# Nanobody design against endoribonuclease YbeY

Target, YbeY from the Parcubacteria group: MPPFTLSTTIKNYPKQIPYETIKNDILGKRYSLSFTLVGKNRAQKINQTTRKKDYAPNVLSFPLDINCGEIVLCPEVARPEAKDFSLTKDGYIAFLFIHGLLHLKGYDHGDTMEKLERRYVSKYSLV

Starting binder, a nanobody (VHH): EVQLVESGGGVVQPGGSLRLSCVASRITYGIYRMAWYRQTPGNQRDWLATISVSGDTNYADSVKGRFTVSRDNAKNTVYLQMNSLRPEDTALYYCRDPFSGYWGQGTLVTVSS

The predicted pose of the binder on its target:
């Protein structure tokens, strides 16, 4: 399994975000991550299939094995939400990616996870 | 998975106050970053305030100084304290978890004499 794969069915996503570098920093180089960028309809279909939910999510993460996982991110859902959380569109997408990585590393929502998110967003100047 | 229920709306005179509540259920690891929105008929939902897990807050200019968001993590509840209410604050009020795509039914606030 390759350590990092980026797949996309969409053209409009932030290409300047160093996704693989961030993944290696959080999960390590030996972790095999499949990162998929999708449109709203596909995001909704994946959510229906995997979680039985009827909405298009901004991000999903799936631990597949001890050193293997998946992140699915929908920029179309994410970008309109960015200003509500005082982030740029690219910054919010990076935040959601980092959020997914931290879940795959085994963190749950809480103060520790929030501090790590802020730290990584700051480390990579993602605003 | 997560279910959010808003309450505390009602009818109040201009200059009055209300406290809204947002209770989360079906939570595995507590409520996370939360936000309040409002909507008037025929318009998009307007963002009002966000509160982080640690309690850091951010507000829209239209409500800054009049509204205060707070949280009680033990009760999985987020609050919106609304003071100095104006007729233009009349709306249906919603809370939202950014990692949930669902909107609740909301709680109606009416500001009129």
């Amino acid at each position: 399994m390759p350590p990092f794969t980026l797949s996309t069915t969409i053209k409009n996503y932030p290409k300047q975000i160093p996704y693989e570098t961030i993944k290696n920093d959080i999960l390590g180089k030996r972790y095999s991550l499949s990162f998929t960028l999708v449109g709203k309809n596909r995001a909704q279909k994946i959510n229906q299939t995997t979680r039985k939910k009827d909405y298009a999510p901004n991000v999903l993460s799936f631990p597949l094995d001890i050193n293997c996982g998946e992140i699915v991110l929908c920029p179309e859902v994410a970008r309109p939400e960015a200003k509500d959380f005082s982030l740029t569109k690219d910054g919010y997408i990076a935040f959601l990616f980092i959020h997914g990585l931290l879940h795959l590393k085994g963190y749950d929502h809480g103060d520790t996870m929030e501090k790590l998110e802020r730290r990584y967003v700051s480390k990579y100047s993602l605003v | 998975e997560v279910q959010l229920v808003e309450s505390g709306g009602g009818v109040v005179q201009p200059g009055g106050s209300l406290r809204l509540s947002c209770v989360a259920s079906r939570i595995t690891y507590g409520i996370y970053r939360m936000a309040w929105y409002r909507q008037t008929p025929g318009n998009q939902r307007d963002w009002l305030a966000t509160i982080s897990v640690s309690g850091d807050t951010n507000y829209a200019d239209s409500v800054k100084g009049r509204f205060t968001v707070s949280r009680d993590n033990a009760k999985n509840t987020v609050y919106l304290q609304m003071n100095s209410l104006r007729p233009e604050d009349t709306a249906l009020y919603y809370c939202r978890d950014p990692f949930s795509g669902y909107w609740g039914q909301g709680t109606l606030v009416t500001v009129s004499s």

The site on the target includes a helical stretch bearing E81, D84 and F85, a hydrophobic patch at F95 and L96, and the histidines H99, H103 and H109. A loop from D108 to G110 leads into a helix carrying D111, E114, E117 and R118, and another loop supplies K53, Y55 and N58. Residues are numbered sequentially along each chain, not by an antibody scheme. Every structure and binding outcome described here is a computational prediction, not a measurement.

1. R96G, in the binder's CDR3, leaves predicted binding about unchanged. The arginine forms a salt bridge with target E81, whereas glycine makes no lasting contact. Other hydrogen bonds shift: binder Y37 loses one to target D84, for instance, and binder Y32 gains one to target H99. The salt bridge appears dispensable here, and the starting design remains the running best.

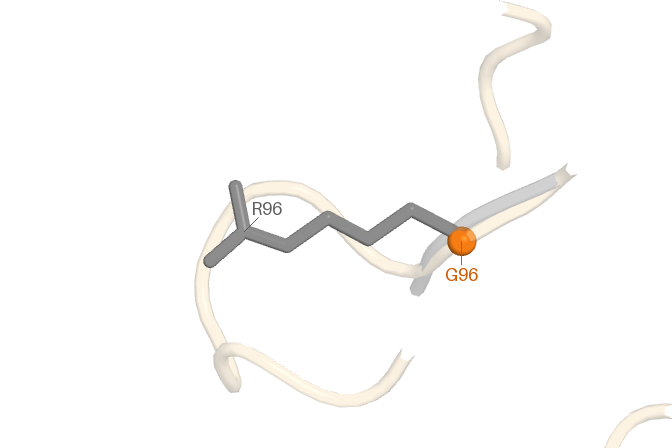
R96G, with the old binder laid onto the new pose and no target residue near enough to draw; close-ups show the old side chain gray, the new one orange and target residues blue. In every panel, a dashed line is a polar contact in that particular model; a bond that most other predictions lack is treated as absent in the text.

2. Y29K, in CDR1, is predicted to be harmless but brings no gain, so it is not kept. Tyrosine rests against target D108 and H109, while lysine touches only D108 and forms a salt bridge with it. The new ion pair may simply offset the lost histidine contact.

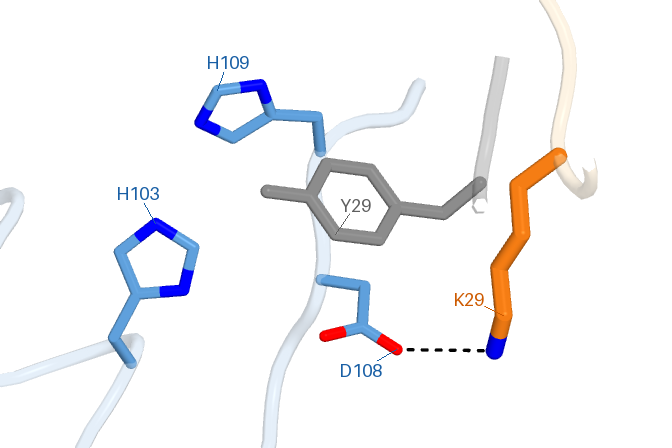
Y29K beside target H103, D108 and H109.

3. R96Q gives a poorer predicted binder than the starting design. Glutamine cannot form the salt bridge to target E81, and the mutant cannot be placed reliably on the target. Since glycine gives up the same bridge without penalty, that loss does not explain the result.

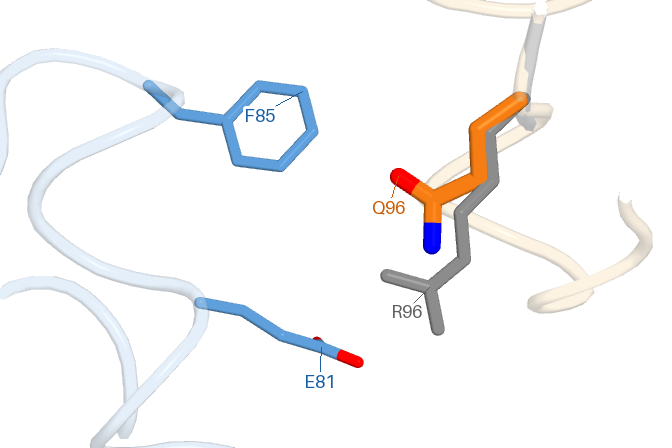
R96Q laid onto the earlier design's pose, with target E81 and F85.

4. With Y29E, predicted binding is improved, and this mutant becomes the running best. Glutamate keeps the tyrosine's contacts with target D108 and H109, and binder F99 now reaches H109 too. The gain comes despite a like charge close to D108. One possibility is that an acid suits the neighbouring histidine well enough to outweigh the repulsion.

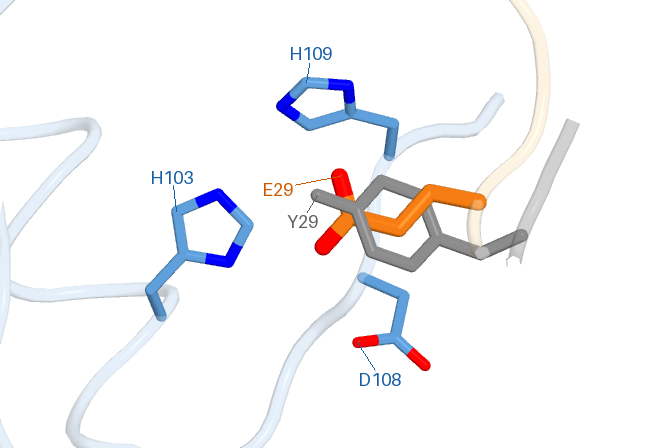
Y29E beside target H103, D108 and H109.

5. Y102R, at the end of CDR3, is predicted to be harmful and is dropped. The tyrosine lies against target Y55 and hydrogen-bonds to the backbone of target D54. With arginine there is no dependable model of the complex. This loop may prefer an aromatic partner to a positive charge, particularly with target K53 nearby.

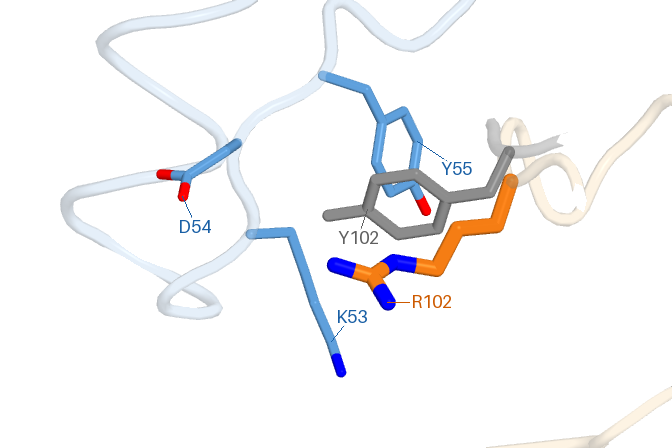
Y102R with target K53, D54 and Y55.

6. The CDR2 mutant V53Y is predicted to bind more tightly and takes over as the running best. Valine touches target D111 and E114; tyrosine lies over target G110 and D111 and retains the backbone hydrogen bond to E114. Binder S52 gains a hydrogen bond to E114, while binder R33 loses its salt bridge there and binder F99 leaves target H109. A flat ring plausibly fits the backbone that a glycine leaves exposed.

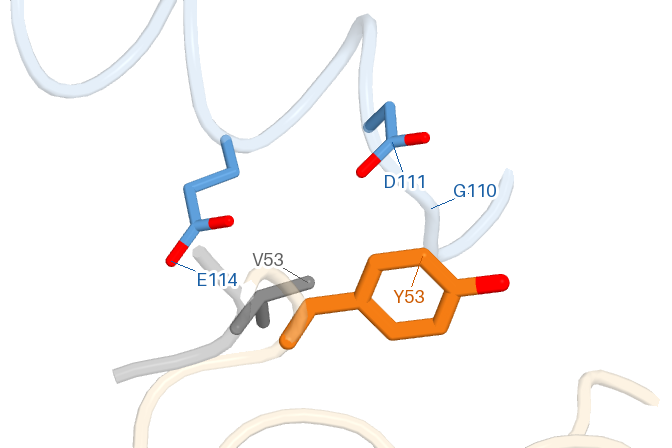
V53Y with target G110, D111 and E114.

7. P98Y, in CDR3, is superior by the score and is carried forward. Proline touches target F85 and makes a backbone hydrogen bond to target N58. Tyrosine preserves both, adds packing against target E81 and D84, and hydrogen-bonds to D84. The contacts of binder R33 with target E114 and binder F99 with target H109 also return. A large ring with a polar tip seems well matched to this partly aromatic, partly acidic surface.

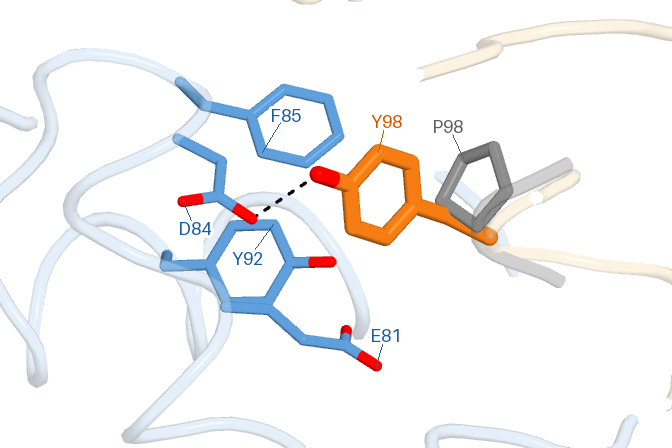
P98Y with target E81, D84, F85 and Y92.

8. Y98R and S100D, made together in CDR3, reduce predicted binding, and neither is kept. Arginine forms salt bridges with target E81 and D84, though it no longer packs against D84. Where serine only grazes target Y55, aspartate hydrogen-bonds to it and pairs with target K53. These ion pairs may not repay the cost of stripping water from the charges, but the loss cannot be assigned to either mutation alone.

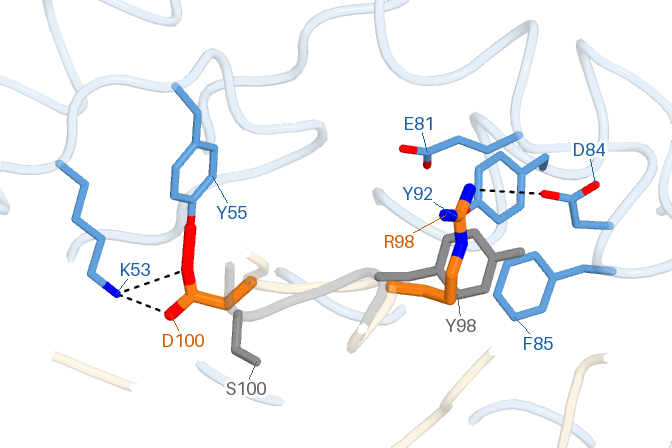
Y98R and S100D with target K53, Y55, E81, D84, F85 and Y92.

9. D56R, in CDR2, yields a better predicted binder and the new running best. A salt bridge with target R118 gives way to packing between the two arginines, and binder R33 loses its bridge to target E114. Charge alone would suggest the opposite outcome. Arginines can stack their flat guanidinium groups, which may contribute, but the contacts do not settle the reason.

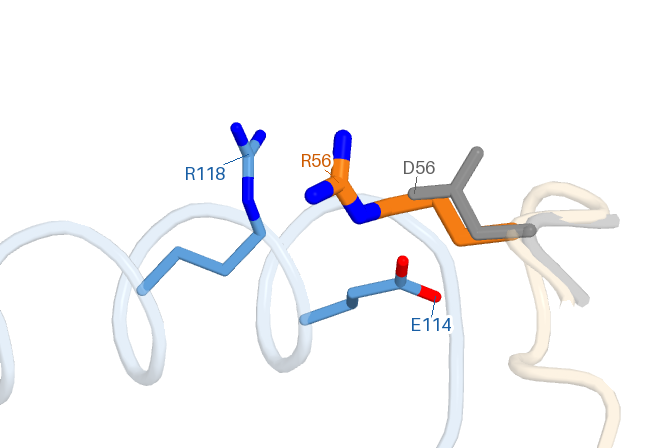
D56R with target E114 and R118.

10. The Y98K mutant is predicted to bind far more weakly than the running best. Lysine still touches target E81 and D84 and forms a salt bridge with D84. However, it loses both the packing against target F85 and the backbone hydrogen bond to target N58, and binder F99 parts from target H109. A complementary charge is apparently no substitute for the tyrosine ring.

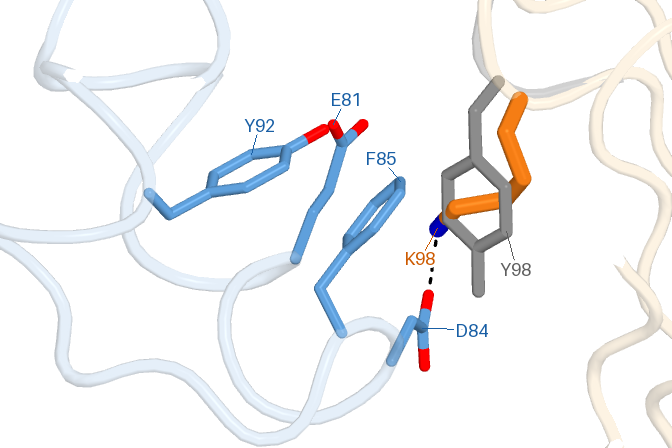
Y98K with target E81, D84, F85 and Y92.

11. Y98P, which restores the starting residue, is greatly inferior by the score, so tyrosine stays. Proline holds on to target F85 and N58 but gives up target E81 and D84, and binder F99 again loses target H109. Together with the lysine mutant, this suggests that position 98 needs to cover both F85 and the acidic residues beside it.

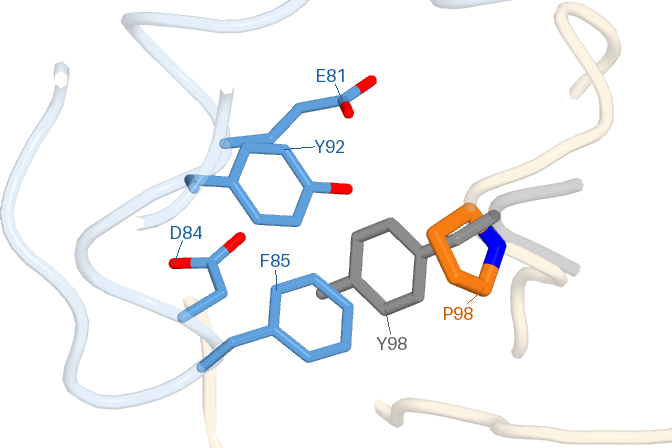
Y98P with target E81, D84, F85 and Y92.

12. R33Y in CDR1 and Y53F in CDR2 are predicted to be helpful as a pair, and both enter the running best. At position 33, tyrosine keeps the arginine's packing against target F85 and F95 but drops a salt bridge with target E117. At position 53, phenylalanine makes the same contacts as tyrosine. An aromatic ring may suit the two target phenylalanines better than a charged group does, although neither mutation is tested alone.

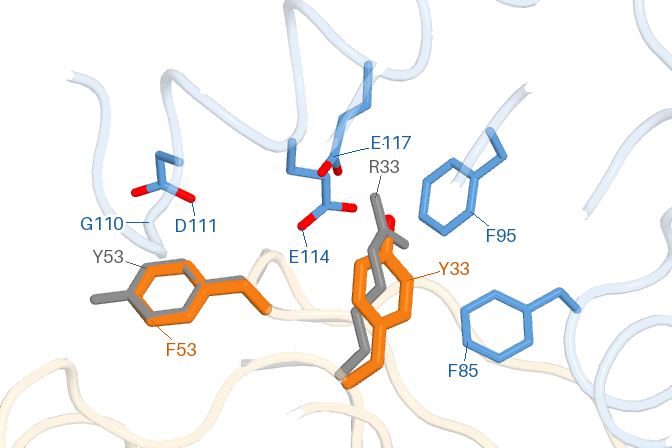
R33Y and Y53F with target F85, F95, G110, D111, E114 and E117.

13. Y32F, in CDR1, is about level by the score and is not adopted. The ring still sits among target H99, H109, G110, M113, E114 and E117. Removing the hydroxyl costs hydrogen bonds to E117 and the backbone of E114, while binder Y33 picks up one to E117. Either the ring does most of the work or its neighbour compensates.

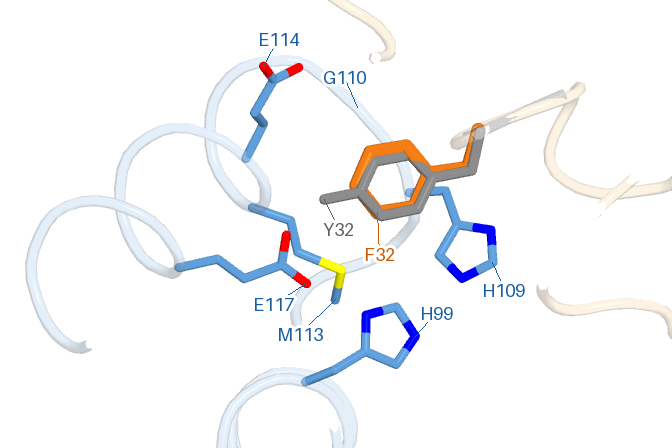
Y32F with target H99, H109, G110, M113, E114 and E117.

14. After S100G, in CDR3, predicted binding is essentially unchanged, and the running best keeps serine. Both residues hydrogen-bond to target Y55 through their own backbone, which probably explains why the side chain can be spared.

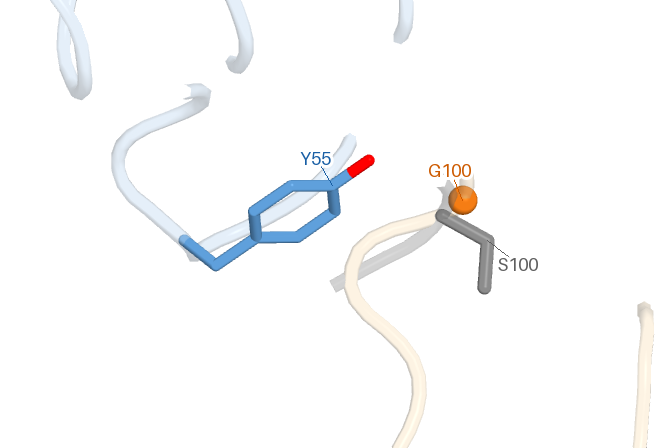
S100G with target Y55.

15. E29D is predicted to be harmless, with no advantage that would displace glutamate. The shorter acid still touches target H109 and sits near target D108, but lacks glutamate's hydrogen bond to H109. Since the two acids fare alike and lysine only matches tyrosine, negative charge may matter more here than that particular bond.

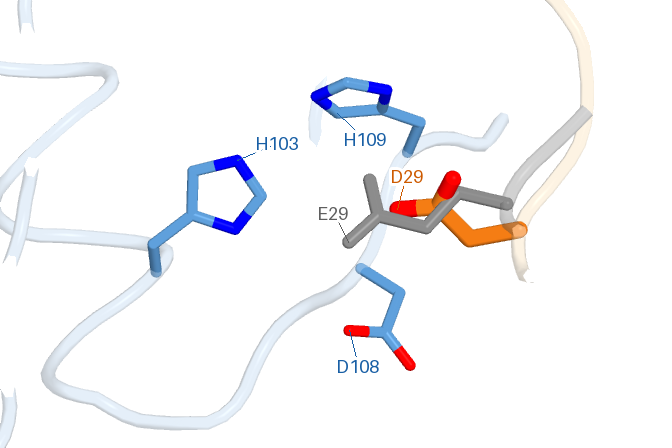
E29D beside target H103, D108 and H109.

16. F99E, in CDR3, makes a poorer predicted binder and is discarded. Phenylalanine nestles against target F95, L96, H99 and H109. Glutamate hydrogen-bonds to target H99, H103 and H109 but leaves F95 and L96, and binder Y98 loses its backbone bond to target N58. The new polar bonds probably cannot make up for losing hydrophobic packing and placing a charge in this patch.

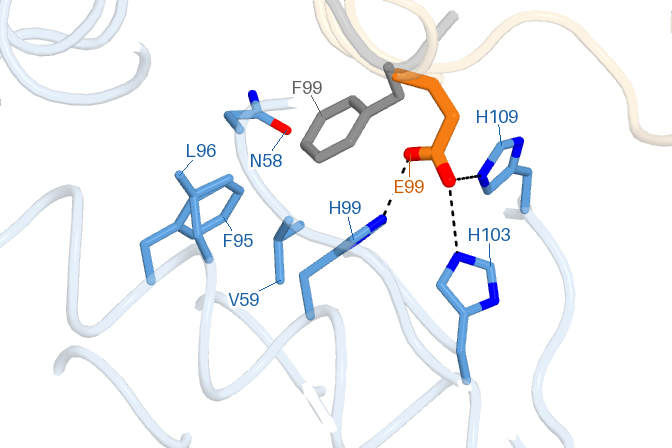
F99E with target N58, V59, F95, L96, H99, H103 and H109.

17. With Y98D, predicted binding is sharply reduced, and the running best stands. Tyrosine engages target N58, E81, D84 and F85, whereas the mutant has no trustworthy placement from which to read contacts. A short acid would be expected to cover little of F85 and to repel E81 and D84.

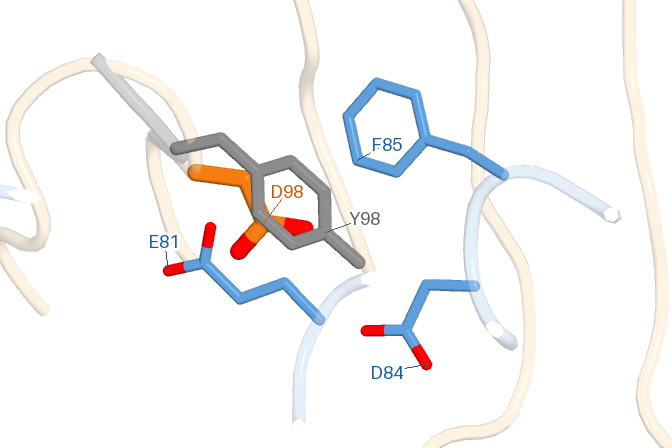
Y98D laid onto the earlier design's pose, with target E81, D84 and F85.

18. The CDR2 mutant F53H is predicted to bind about as tightly as the running best, which retains phenylalanine. Histidine stays against target G110 and keeps the backbone bond to target E114. It trades packing against target D111 for hydrogen bonds to that residue's side chain and backbone. The position seems to accept either a polar or a nonpolar ring.

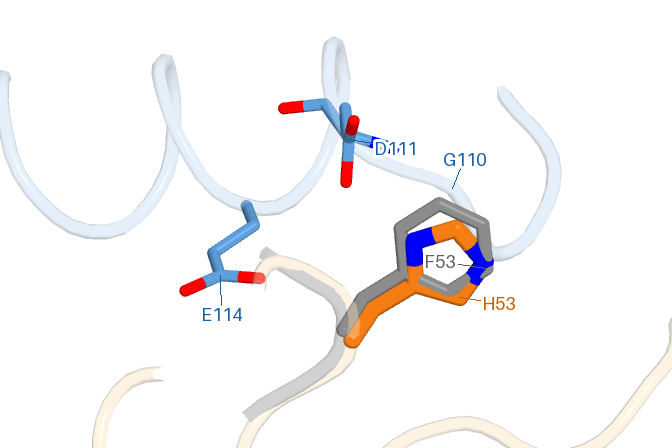
F53H with target G110, D111 and E114.

The overall best design is mutant 12: EVQLVESGGGVVQPGGSLRLSCVASRITEGIYYMAWYRQTPGNQRDWLATISFSGRTNYADSVKGRFTVSRDNAKNTVYLQMNSLRPEDTALYYCRDYFSGYWGQGTLVTVSS

It differs from the start by Y29E, R33Y, V53F, D56R and P98Y. It is a far better predicted binder than the starting nanobody, and its interface is modelled with confidence.

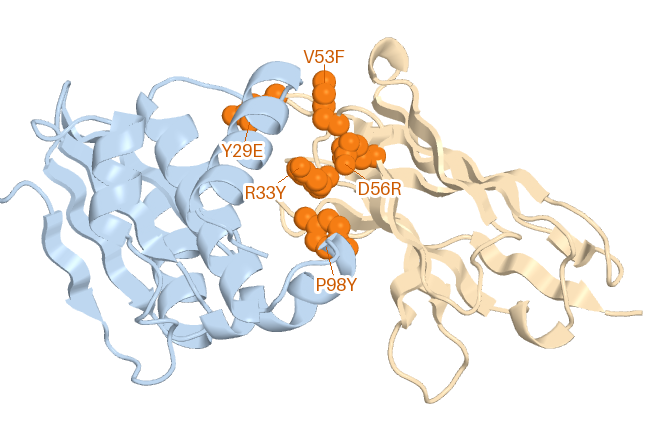
The final complex, with the target pale blue, the binder pale orange and the side chains that differ from the start as orange spheres.

Against this target, the predictions favor an interface built on aromatic side chains. The clearest preference is for tyrosine at binder position 98, spanning target E81, D84 and F85. Binder F99 covers the patch at target F95 and L96, and binder Y102 lies against target Y55. Position 32 takes tyrosine or phenylalanine, and position 53 favors a ring over target G110. Binder Y33 meets target F85 and F95, though its support comes only from a double mutant.

Around these rings, the predictions favor an acid at binder position 29, next to target H109, and arginine over aspartate at position 56, against target R118, even though each sits near a like charge. Glycine is tolerated at binder position 100 and, in the starting design, at 96. Binder Y37, W47, T50 and N58 meet the target around D84, and binder S52 and S54 hydrogen-bond to target E114, but their importance is untested.

The changes to avoid in the binder are charged replacements for the rings at 98, 99 and 102, along with proline at 98 and glutamine at 96. Although the site is rich in charged residues, an added salt bridge is a poor guide to tighter predicted binding.